The target was the ribosomal silencing factor RsfS from Actinomycetota.

Target sequence: MLDTKEIVRIATYKAYEKKAENIIVLDLRNLLSITDYFVICEGKNERQVDYISDFIQEKLREKKEKPIGVEGKGKNGWILLDYGSVVIHVFTTEVRDYYQIERLWKDAPQIEWEENPKHKV

Starting nanobody, numbered sequentially rather than by an antibody scheme: EVQLVESGGGLVQPGGSLRLSCTASGMTFILLLMGWYRQAPGNQRELAATITDADITVYADSVKGRFTISRDKNTVYLQMNSLKPEDTAVYYCHLLARGIGKGIGPYWGQGTQVTVSS

Modelled complex:
């Protein structure tokens, strides 16, 4: 079973690998009681949103992590992958801009994620 | 299926007050947060106020000190004081919740109009 930070690491790296843009991780441990992190990212169109979501789910399933649930589809422009302690949001750019859901969390710390090459050896 | 029933909007003069309420019903769920977004004509929908399941409140800078959010179980309230014409907008109730057998999803109300004019 993966710990929470490992789920975040896989989600962000696999989203990046599939060309998701504007990937951020919000630390919500001081703002919510039942979820620790949001991973938020976007795809350029509905098909890429489905593709990013499916890829993340596939890679987490390989590590025996199943979501509590998945809400939405690429055609809705917003998919939520709920892994309990981590909730992954995959938006189209248009829907992300419309709702601006990360503004709810202006006071949440953002966490640096695997894009940084400092971790390569 | 979650349903959000909003009330309390209306027409008010500058300096006046309104109290919005929104009750979530329809299924058993674990609430993460409730709140209010607003959208003036021609603008993007923006956060007004939220309250989390840990009772942490977040306010837009434009409403701090004038608006107070509170909740009682599945009902959220927004007390709006010292209203300004700039507060004119449709106010949407927002809920983020995990339903039984479902993942976390957002829910939105139909919106209630608040109009502040002389």
């Amino acid at each position: 079973m993966l710990d929470t930070k490992e789920i975040v690491r896989i989600a962000t790296y696999k989203a990046y690998e599939k060309k998701a843009e504007n990937i951020i991780v919000l630390d919500l441990r001081n703002l919510l009681s039942i979820t620790d992190y949001f991973v938020i990212c976007e795809g350029k169109n509905e098909r890429q949103v489905d593709y990013i979501s499916d890829f993340i789910q596939e890679k987490l399933r390989e590590k025996k992590e199943k979501p509590i649930g998945v809400e939405g589809k690429g055609k809705n422009g917003w998919i939520l992958l709920d892994y309990g302690s981590v909730v992954i949001h995959v938006f189209t750019t248009e829907v992300r801009d419309y709702y601006q859901i990360e503004r709810l969390w202006k006071d949440a710390p953002q966490i640096e994620w695997e894009e940084n090459p400092k971790h390569k050896v | 299926e979650v349903q959000l029933v909003e009330s309390g909007g209306g027409l008010v003069q500058p300096g006046g007050s309104l109290r919005l309420s929104c009750t979530a019903s329809g299924m058993t769920f674990i609430l993460l947060l409730m709140g209010w977004y607003r959208q003036a004509p021609g603008n993007q929908r923006e956060l007004a106020a939220t309250i989390t399941d840990a009772d942490i409140t977040v306010y837009a800078d434009s409403v701090k000190g004038r608006f107070t959010i509170s909740r009682d179980k599945n009902t959220v309230y927004l007390q709006m004081n010292s209203l300004k014409p700039e507060d004119t907008a449709v106010y949407y109730c927002h809920l983020l919740a995990r339903g039984i057998g479902k993942g976390i999803g957002p829910y939105w109300g139909q919106g209630t109009q608040v109009t502040v004019s002389s």

All structures and binding outcomes here were computed, and none was measured.

The first mutant was T50V+D53S+G103S+P106S. In the binder's CDR2, T50 lay against target L104 and D53 hydrogen-bonded to target S33. In CDR3, the G103 backbone bonded to target E71, and P106 rested on target W78. The mutant was predicted to bind less avidly than the starting design, which remained the incumbent. It could not be placed reliably on the target, and no single change could be blamed.

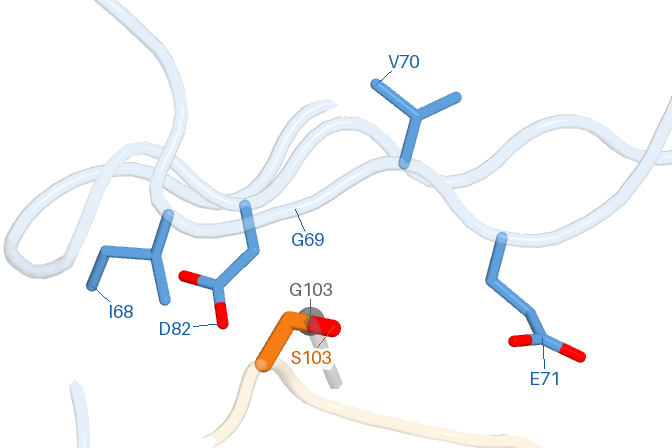
G103S, with the old residue in gray, the new one in orange, and target residues including G69, E71 and D82 in blue. In every panel, a dashed line is a polar contact in that particular model; some don't hold up in repeat predictions, and the text doesn't count them.

L32I+T50F+G103L+I104Y again altered T50 and G103. It also replaced CDR1's L32, which touched the target's own L32 and I34, and CDR3's I104, which contacted target D82 and V87 and bonded to D82 through its backbone. Carrying these changes, the binder was impaired in predicted binding. No dependable structure of the complex emerged. Three of the replacements added bulk, so crowding was a possible cause.

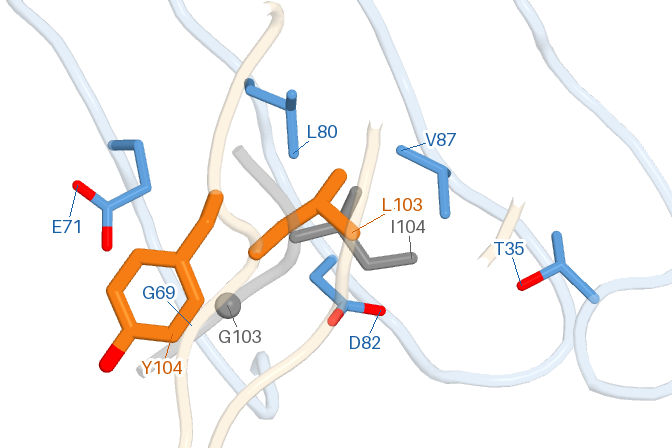
G103L and I104Y beside target E71, L80, D82 and V87.

G105K added a side chain to a CDR3 glycine that only grazed target E71 and L80. This mutant was computed to bind more strongly and became the incumbent. K105 settled against E71, although the backbone bond from binder G103 to E71 disappeared. A long, positively charged side chain probably suited this acidic spot on a target strand.

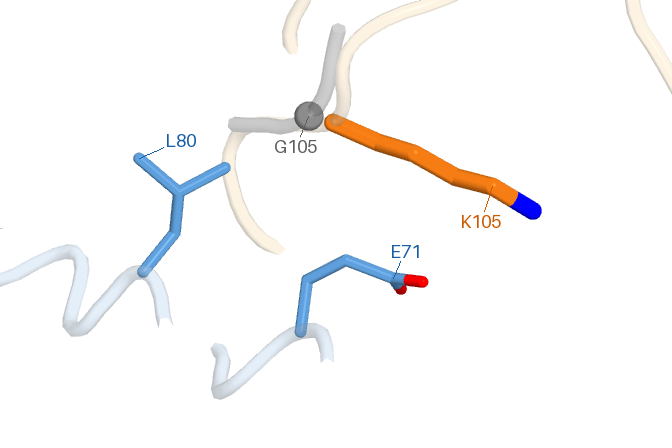
G105K near target E71 and L80.

G103Y came next, at a glycine that now just brushed target I68, G69 and D82. With tyrosine in place, the binder was expected to bind far worse, and the model could not settle on a bound position. The loop may have needed glycine's small size or backbone freedom here, which would also fit the earlier mutants containing serine and leucine.

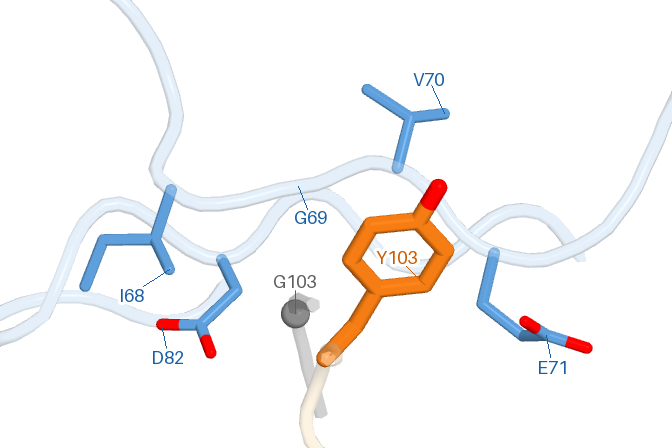
G103Y with target I68, G69, V70, E71 and D82.

I56T changed a CDR2 residue that leaned on target L31. The mutant was predicted to bind about as well as the incumbent and was not kept. T56 only skimmed target N30 and L31, while binder R98 picked up a hydrogen bond to the target's I34 backbone. The hydrophobic contact with L31 apparently mattered little.

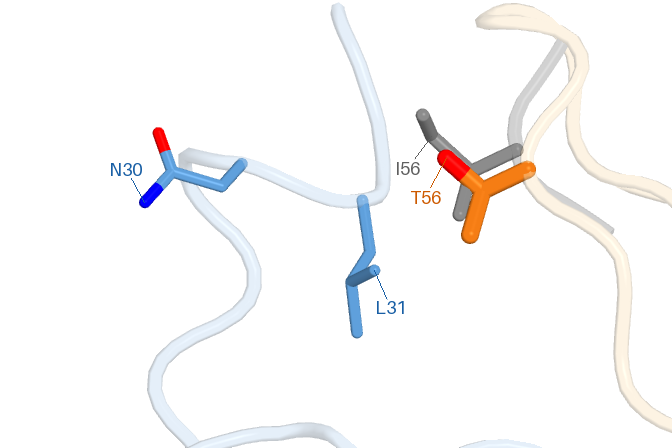
I56T next to target N30 and L31.

P106S, now alone, removed the CDR3 proline ring that sat against target W78 and L80. The change impaired modelled binding relative to the incumbent. Serine scarcely reached W78 and no longer met L80, suggesting that it was too small to cover this hydrophobic patch.

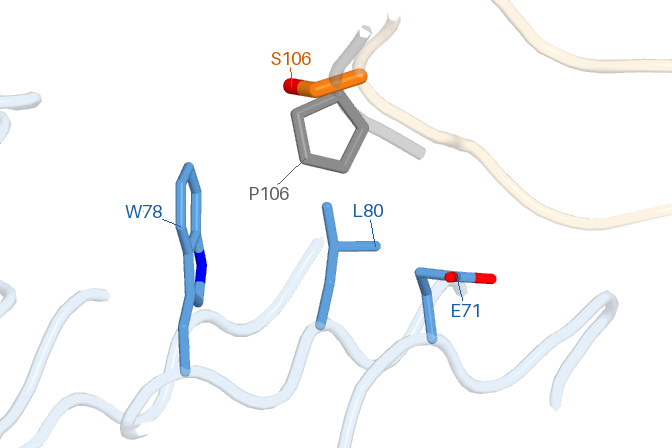
P106S with target E71, W78 and L80.

D53A removed a CDR2 aspartate that touched target L32 and S33 and hydrogen-bonded to S33 and to the backbone of S33 and I34. The mutant was computed to bind about as strongly as the incumbent, which stayed. Alanine made no lasting contact. Binder T52 also lost its hold on target L31 and L32, and binder D61 its salt bridge to target K106, while binder L33 reached target L104 and R98 again bonded to I34. Exposed hydrogen bonds often gain little over bonds to water, which may explain the tolerance.

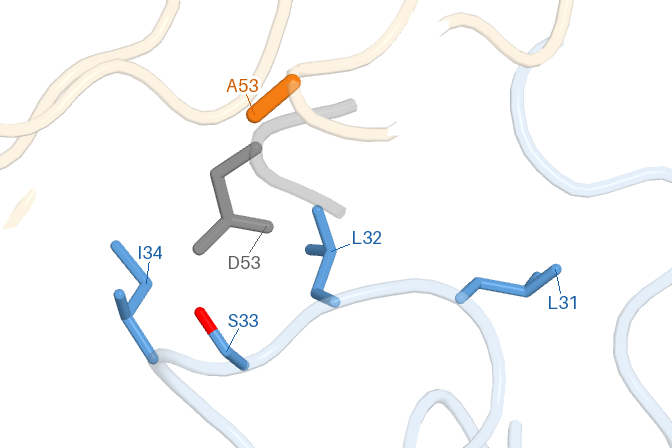
D53A beside the target stretch from L31 to I34.

P106G took away the side chain that met target W78 and L80 altogether. With glycine there, the binder was expected to bind worse than the incumbent. G106 had no stable contact, and gains elsewhere, including binder I104 reaching target L80, did not compensate. Lost coverage of W78 was a likely reason, perhaps together with a floppier loop.

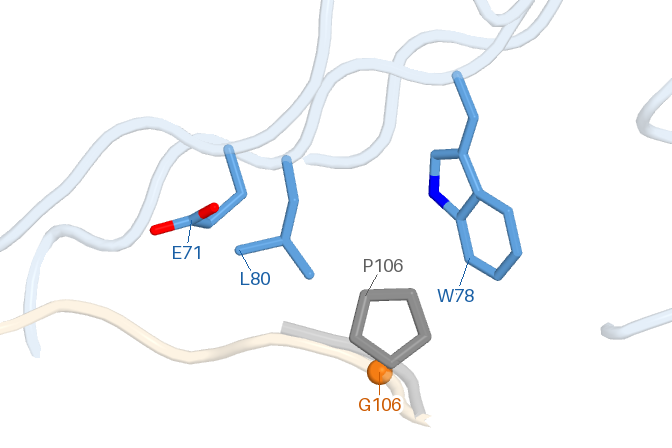
P106G near target E71, W78 and L80.

D53S put a short hydroxyl side chain in place of the aspartate bonded to the target's S33 loop. The mutant was predicted to bind much as the incumbent did and was set aside. Serine only brushed target L32. The D61 salt bridge again vanished, while binder R45 and R98 gained hydrogen bonds to target Y98 and I34, respectively. Like alanine, serine suggested that the aspartate was dispensable.

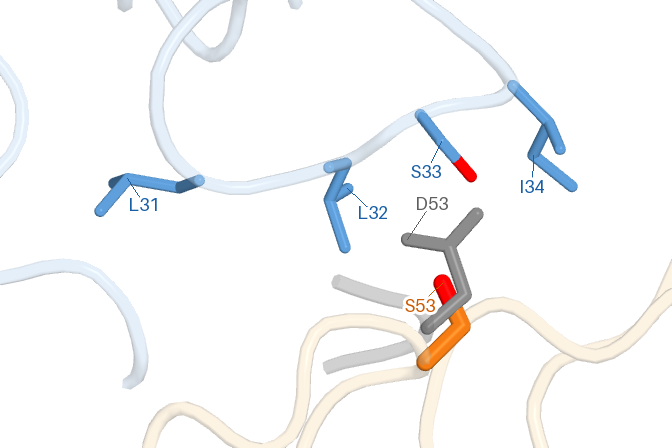
D53S with target L31, L32, S33 and I34.

A54V+V58F+R98N+K102Q spanned CDR2 and CDR3. Binder A54 lightly touched target L31 to S33, V58 lay on target L104, and K102 grazed target I68 and G69. R98 contacted target I68, formed a salt bridge with D82 and bonded to the G84 backbone. Carrying these changes, the binder was severely impaired in predicted binding and had no trustworthy placement. Losing R98 was the leading suspect, since asparagine has neither its reach nor its charge, but that change was not isolated.

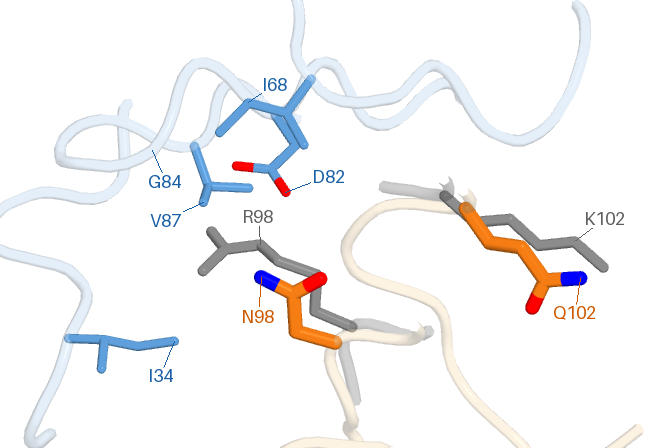
R98N and K102Q with target I34, I68, D82 and G84.

L32V shortened the CDR1 leucine that rested on target I34. The mutant was computed to bind more strongly and took over as the incumbent. V32 met both L32 and I34 of the target. Binder L47 gained a backbone bond to target Q100, R98 bonded to I34, and the D61 salt bridge was lost. The compact valine may have fitted more snugly against this hydrophobic loop.

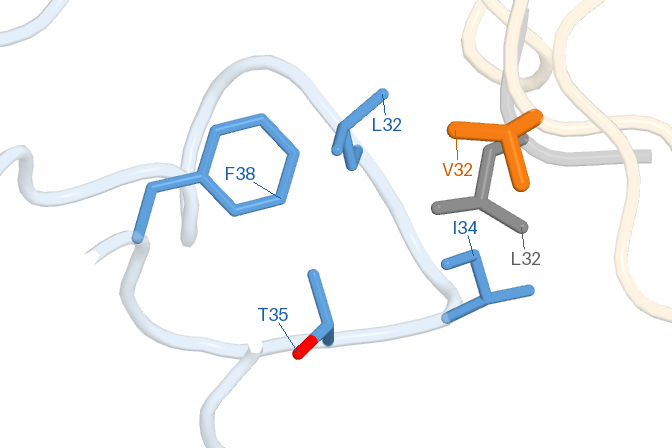
L32V among target L32, I34, T35 and F38.

I104R changed the CDR3 isoleucine that lay against target D82 and bonded to it through the backbone. With arginine in place, the binder was expected to bind far worse than the incumbent, and no reliable complex was obtained. A nearby acid was evidently not enough to favor a positive charge. The site, bordered by target L80 and V87, probably needed a moderately sized aliphatic residue.

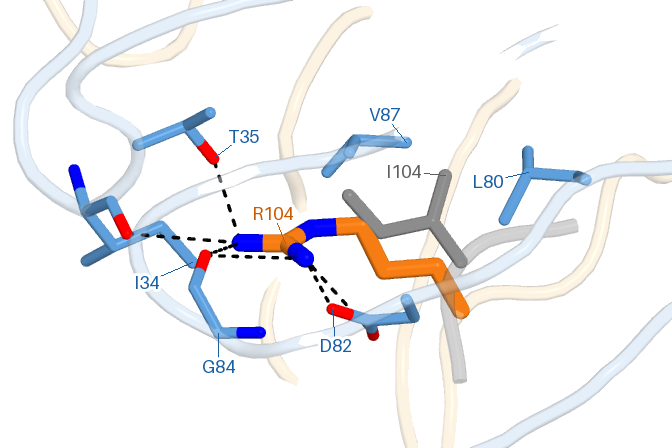
I104R with target I34, L80, D82 and V87.

R98W+K102W exchanged two basic CDR3 residues for tryptophans. R98 had paired with target D82 and bonded to the backbone of target I34 and G84, whereas K102 had hardly touched target I68. The mutant was predicted to bind far less avidly than the incumbent, and its position on the target was uncertain. Tryptophan could not reproduce the arginine's salt bridge, which again implicated R98, although K102 had changed alongside it both times.

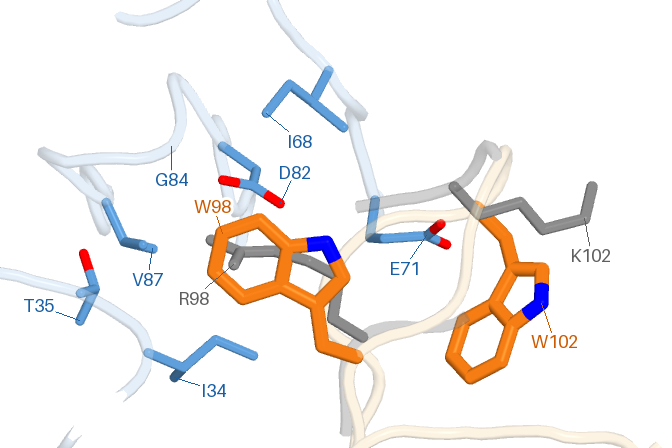
R98W and K102W with target I34, I68, D82 and G84.

P106N offered an amide in place of the proline on target W78 and L80. Carrying it, the binder improved in modelled binding and became the incumbent. N106 kept the W78 contact that serine and glycine had largely or wholly lost. Elsewhere, binder V32 reached target W105 and framework Q44 engaged target E94 and Y98, while framework R45 and L47 lost contacts. Asparagine was probably large enough to cover W78, though its advantage over proline may have come from the wider rearrangement.

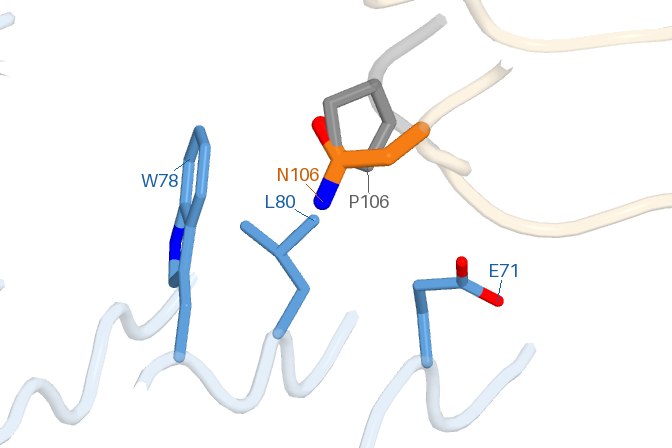
P106N beside target E71, W78 and L80.

I56S shrank a CDR2 residue that by now made only glancing contact with target L104. The mutant was computed to bind less strongly than the incumbent. Serine barely reached target L31. Binder V32, T52 and Q44 lost contacts with target W105, L104 and E94, respectively, while R45 and L47 gained some. Since threonine had been tolerated, a branched side chain here may have helped hold CDR2 in position.

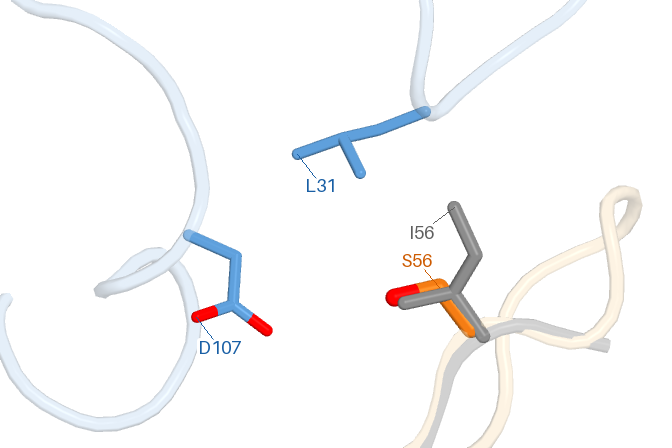
I56S near target L31 and D107, with the old binder laid onto the new pose.

I104V+N106R altered two CDR3 residues. I104 had touched target I34, D82 and V87, and N106 had rested on target W78. With both changes in place, the binder was expected to bind worse than the incumbent. V104 kept its contact and backbone bond with D82 but fell short of I34 and V87. R106 lay against E71 and W78 and bonded to the W78 backbone. Lost hydrophobic contact at position 104 may have outweighed these gains, though the two effects could not be separated.

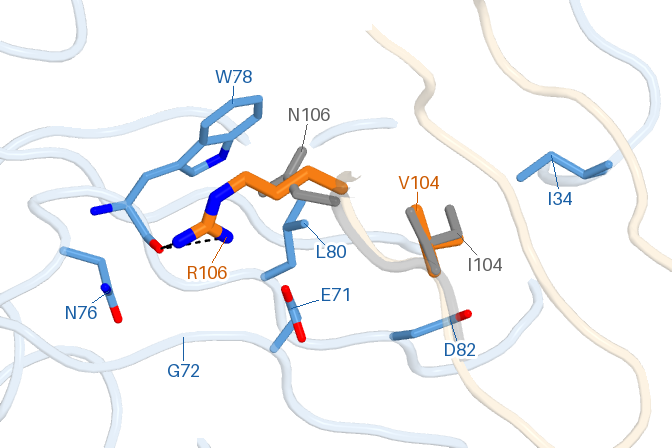
I104V and N106R with target I34, E71, W78, L80 and D82.

T52N+D53S+I56T+V58N reworked CDR2. Binder T52 had contacted target L104 and W105, and V58 target R103 and L104, while D53 and I56 had only grazed target L32 and L104, respectively. The mutant was predicted to bind more avidly and replaced the incumbent. N52 kept both contacts and added a hydrogen bond to the L104 backbone. N58 bonded to target Q100 and still touched R103, T56 settled onto L104, and S53 stayed marginal. Binder K64 also no longer sat close to the like-charged R103. D53S and I56T had each been neutral on an earlier incumbent, so the asparagines were the likelier contributors, though neither was tested alone.

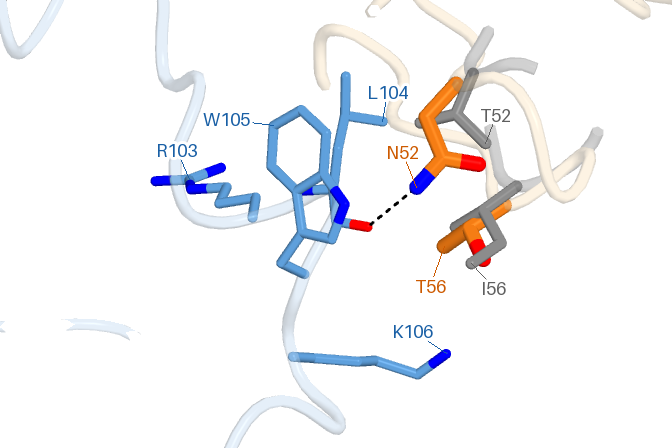
T52N and I56T with target R103, L104, W105 and K106.

T50K+T56I changed two CDR2 threonines that both lay against target L104. Carrying the pair, the binder was greatly impaired in predicted binding relative to the incumbent. K50 still touched L104 and bonded to the target's Y99 backbone, but I56 only brushed L104, and binder L47 and N58 both lost target Q100. Isoleucine had served at position 56 before, so suspicion fell on the lysine, whose length and charge may have been hard to accommodate beside L104.

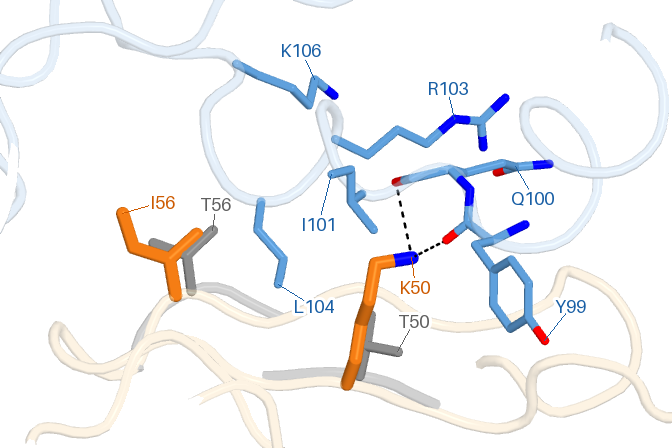
T50K and T56I near target Y99, Q100, R103 and L104.

G99P+I100A changed two CDR3 residues that had no persistent contact with the target. The mutant was computed to bind more strongly and became the incumbent. Neither new residue made steady contact either, and binder R45 lost its backbone bond to target Y98, so the contacts did not explain the gain. Proline may have stiffened the loop in a useful shape, but its effect was not separated from alanine's.

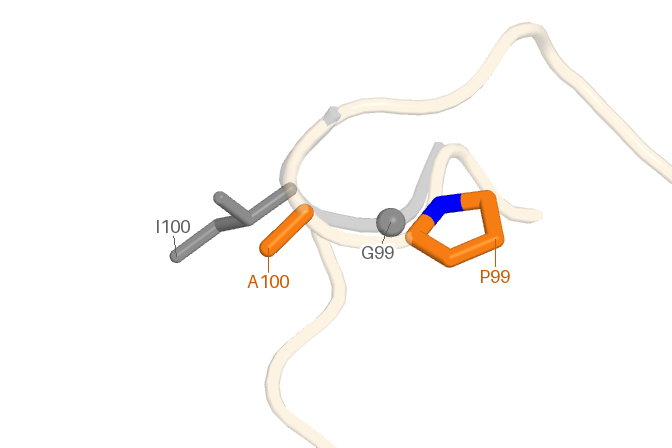
G99P and I100A, with no target residue close enough to be drawn.

That mutant was the best design overall and was predicted to bind far better than the start, with a confidently modelled interface. It carried L32V+T52N+D53S+I56T+V58N+G99P+I100A+G105K+P106N.

Final sequence: EVQLVESGGGLVQPGGSLRLSCTASGMTFILVLMGWYRQAPGNQRELAATINSADTTNYADSVKGRFTISRDKNTVYLQMNSLKPEDTAVYYCHLLARPAGKGIKNYWGQGTQVTVSS

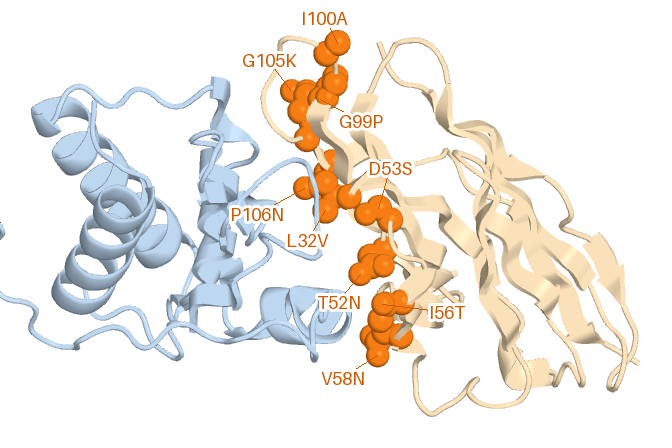
The whole final complex, with the target in pale blue, the binder in pale orange and the side chains that differ from the start as orange spheres.

Along the target's strands, the predictions favored a CDR3 that answered both acidic residues, with R98 paired to target D82 and K105 to target E71. Between them, they favored glycine at binder position 103 and isoleucine at 104, the latter touching target L80 and bonding to D82 through its backbone. Position 106 did best with asparagine, which covered target W78 and, in the final model, made a backbone bond to E71.

Around target I34 and the stretch from Y98 to W105, the predictions favored compact hydrophobic contact with hydrogen bonds alongside. Binder I30 and V32 met target I34, and binder L33 met target I101, L104 and W105. Threonines at binder positions 50 and 56 lay on L104, while N52 and N58 bonded to the L104 backbone and to Q100. Framework Y37, R45 and W108 covered target Y98 and Y99. Binder position 53 was tolerant, and P99 with A100 was favored despite making no steady contact.

The predictions argued against tyrosine at binder position 103, arginine at 104, serine or glycine at 106, and serine at 56. Less certainly, because other changes came with them, they also argued against replacing R98, shortening I104 or placing lysine at 50.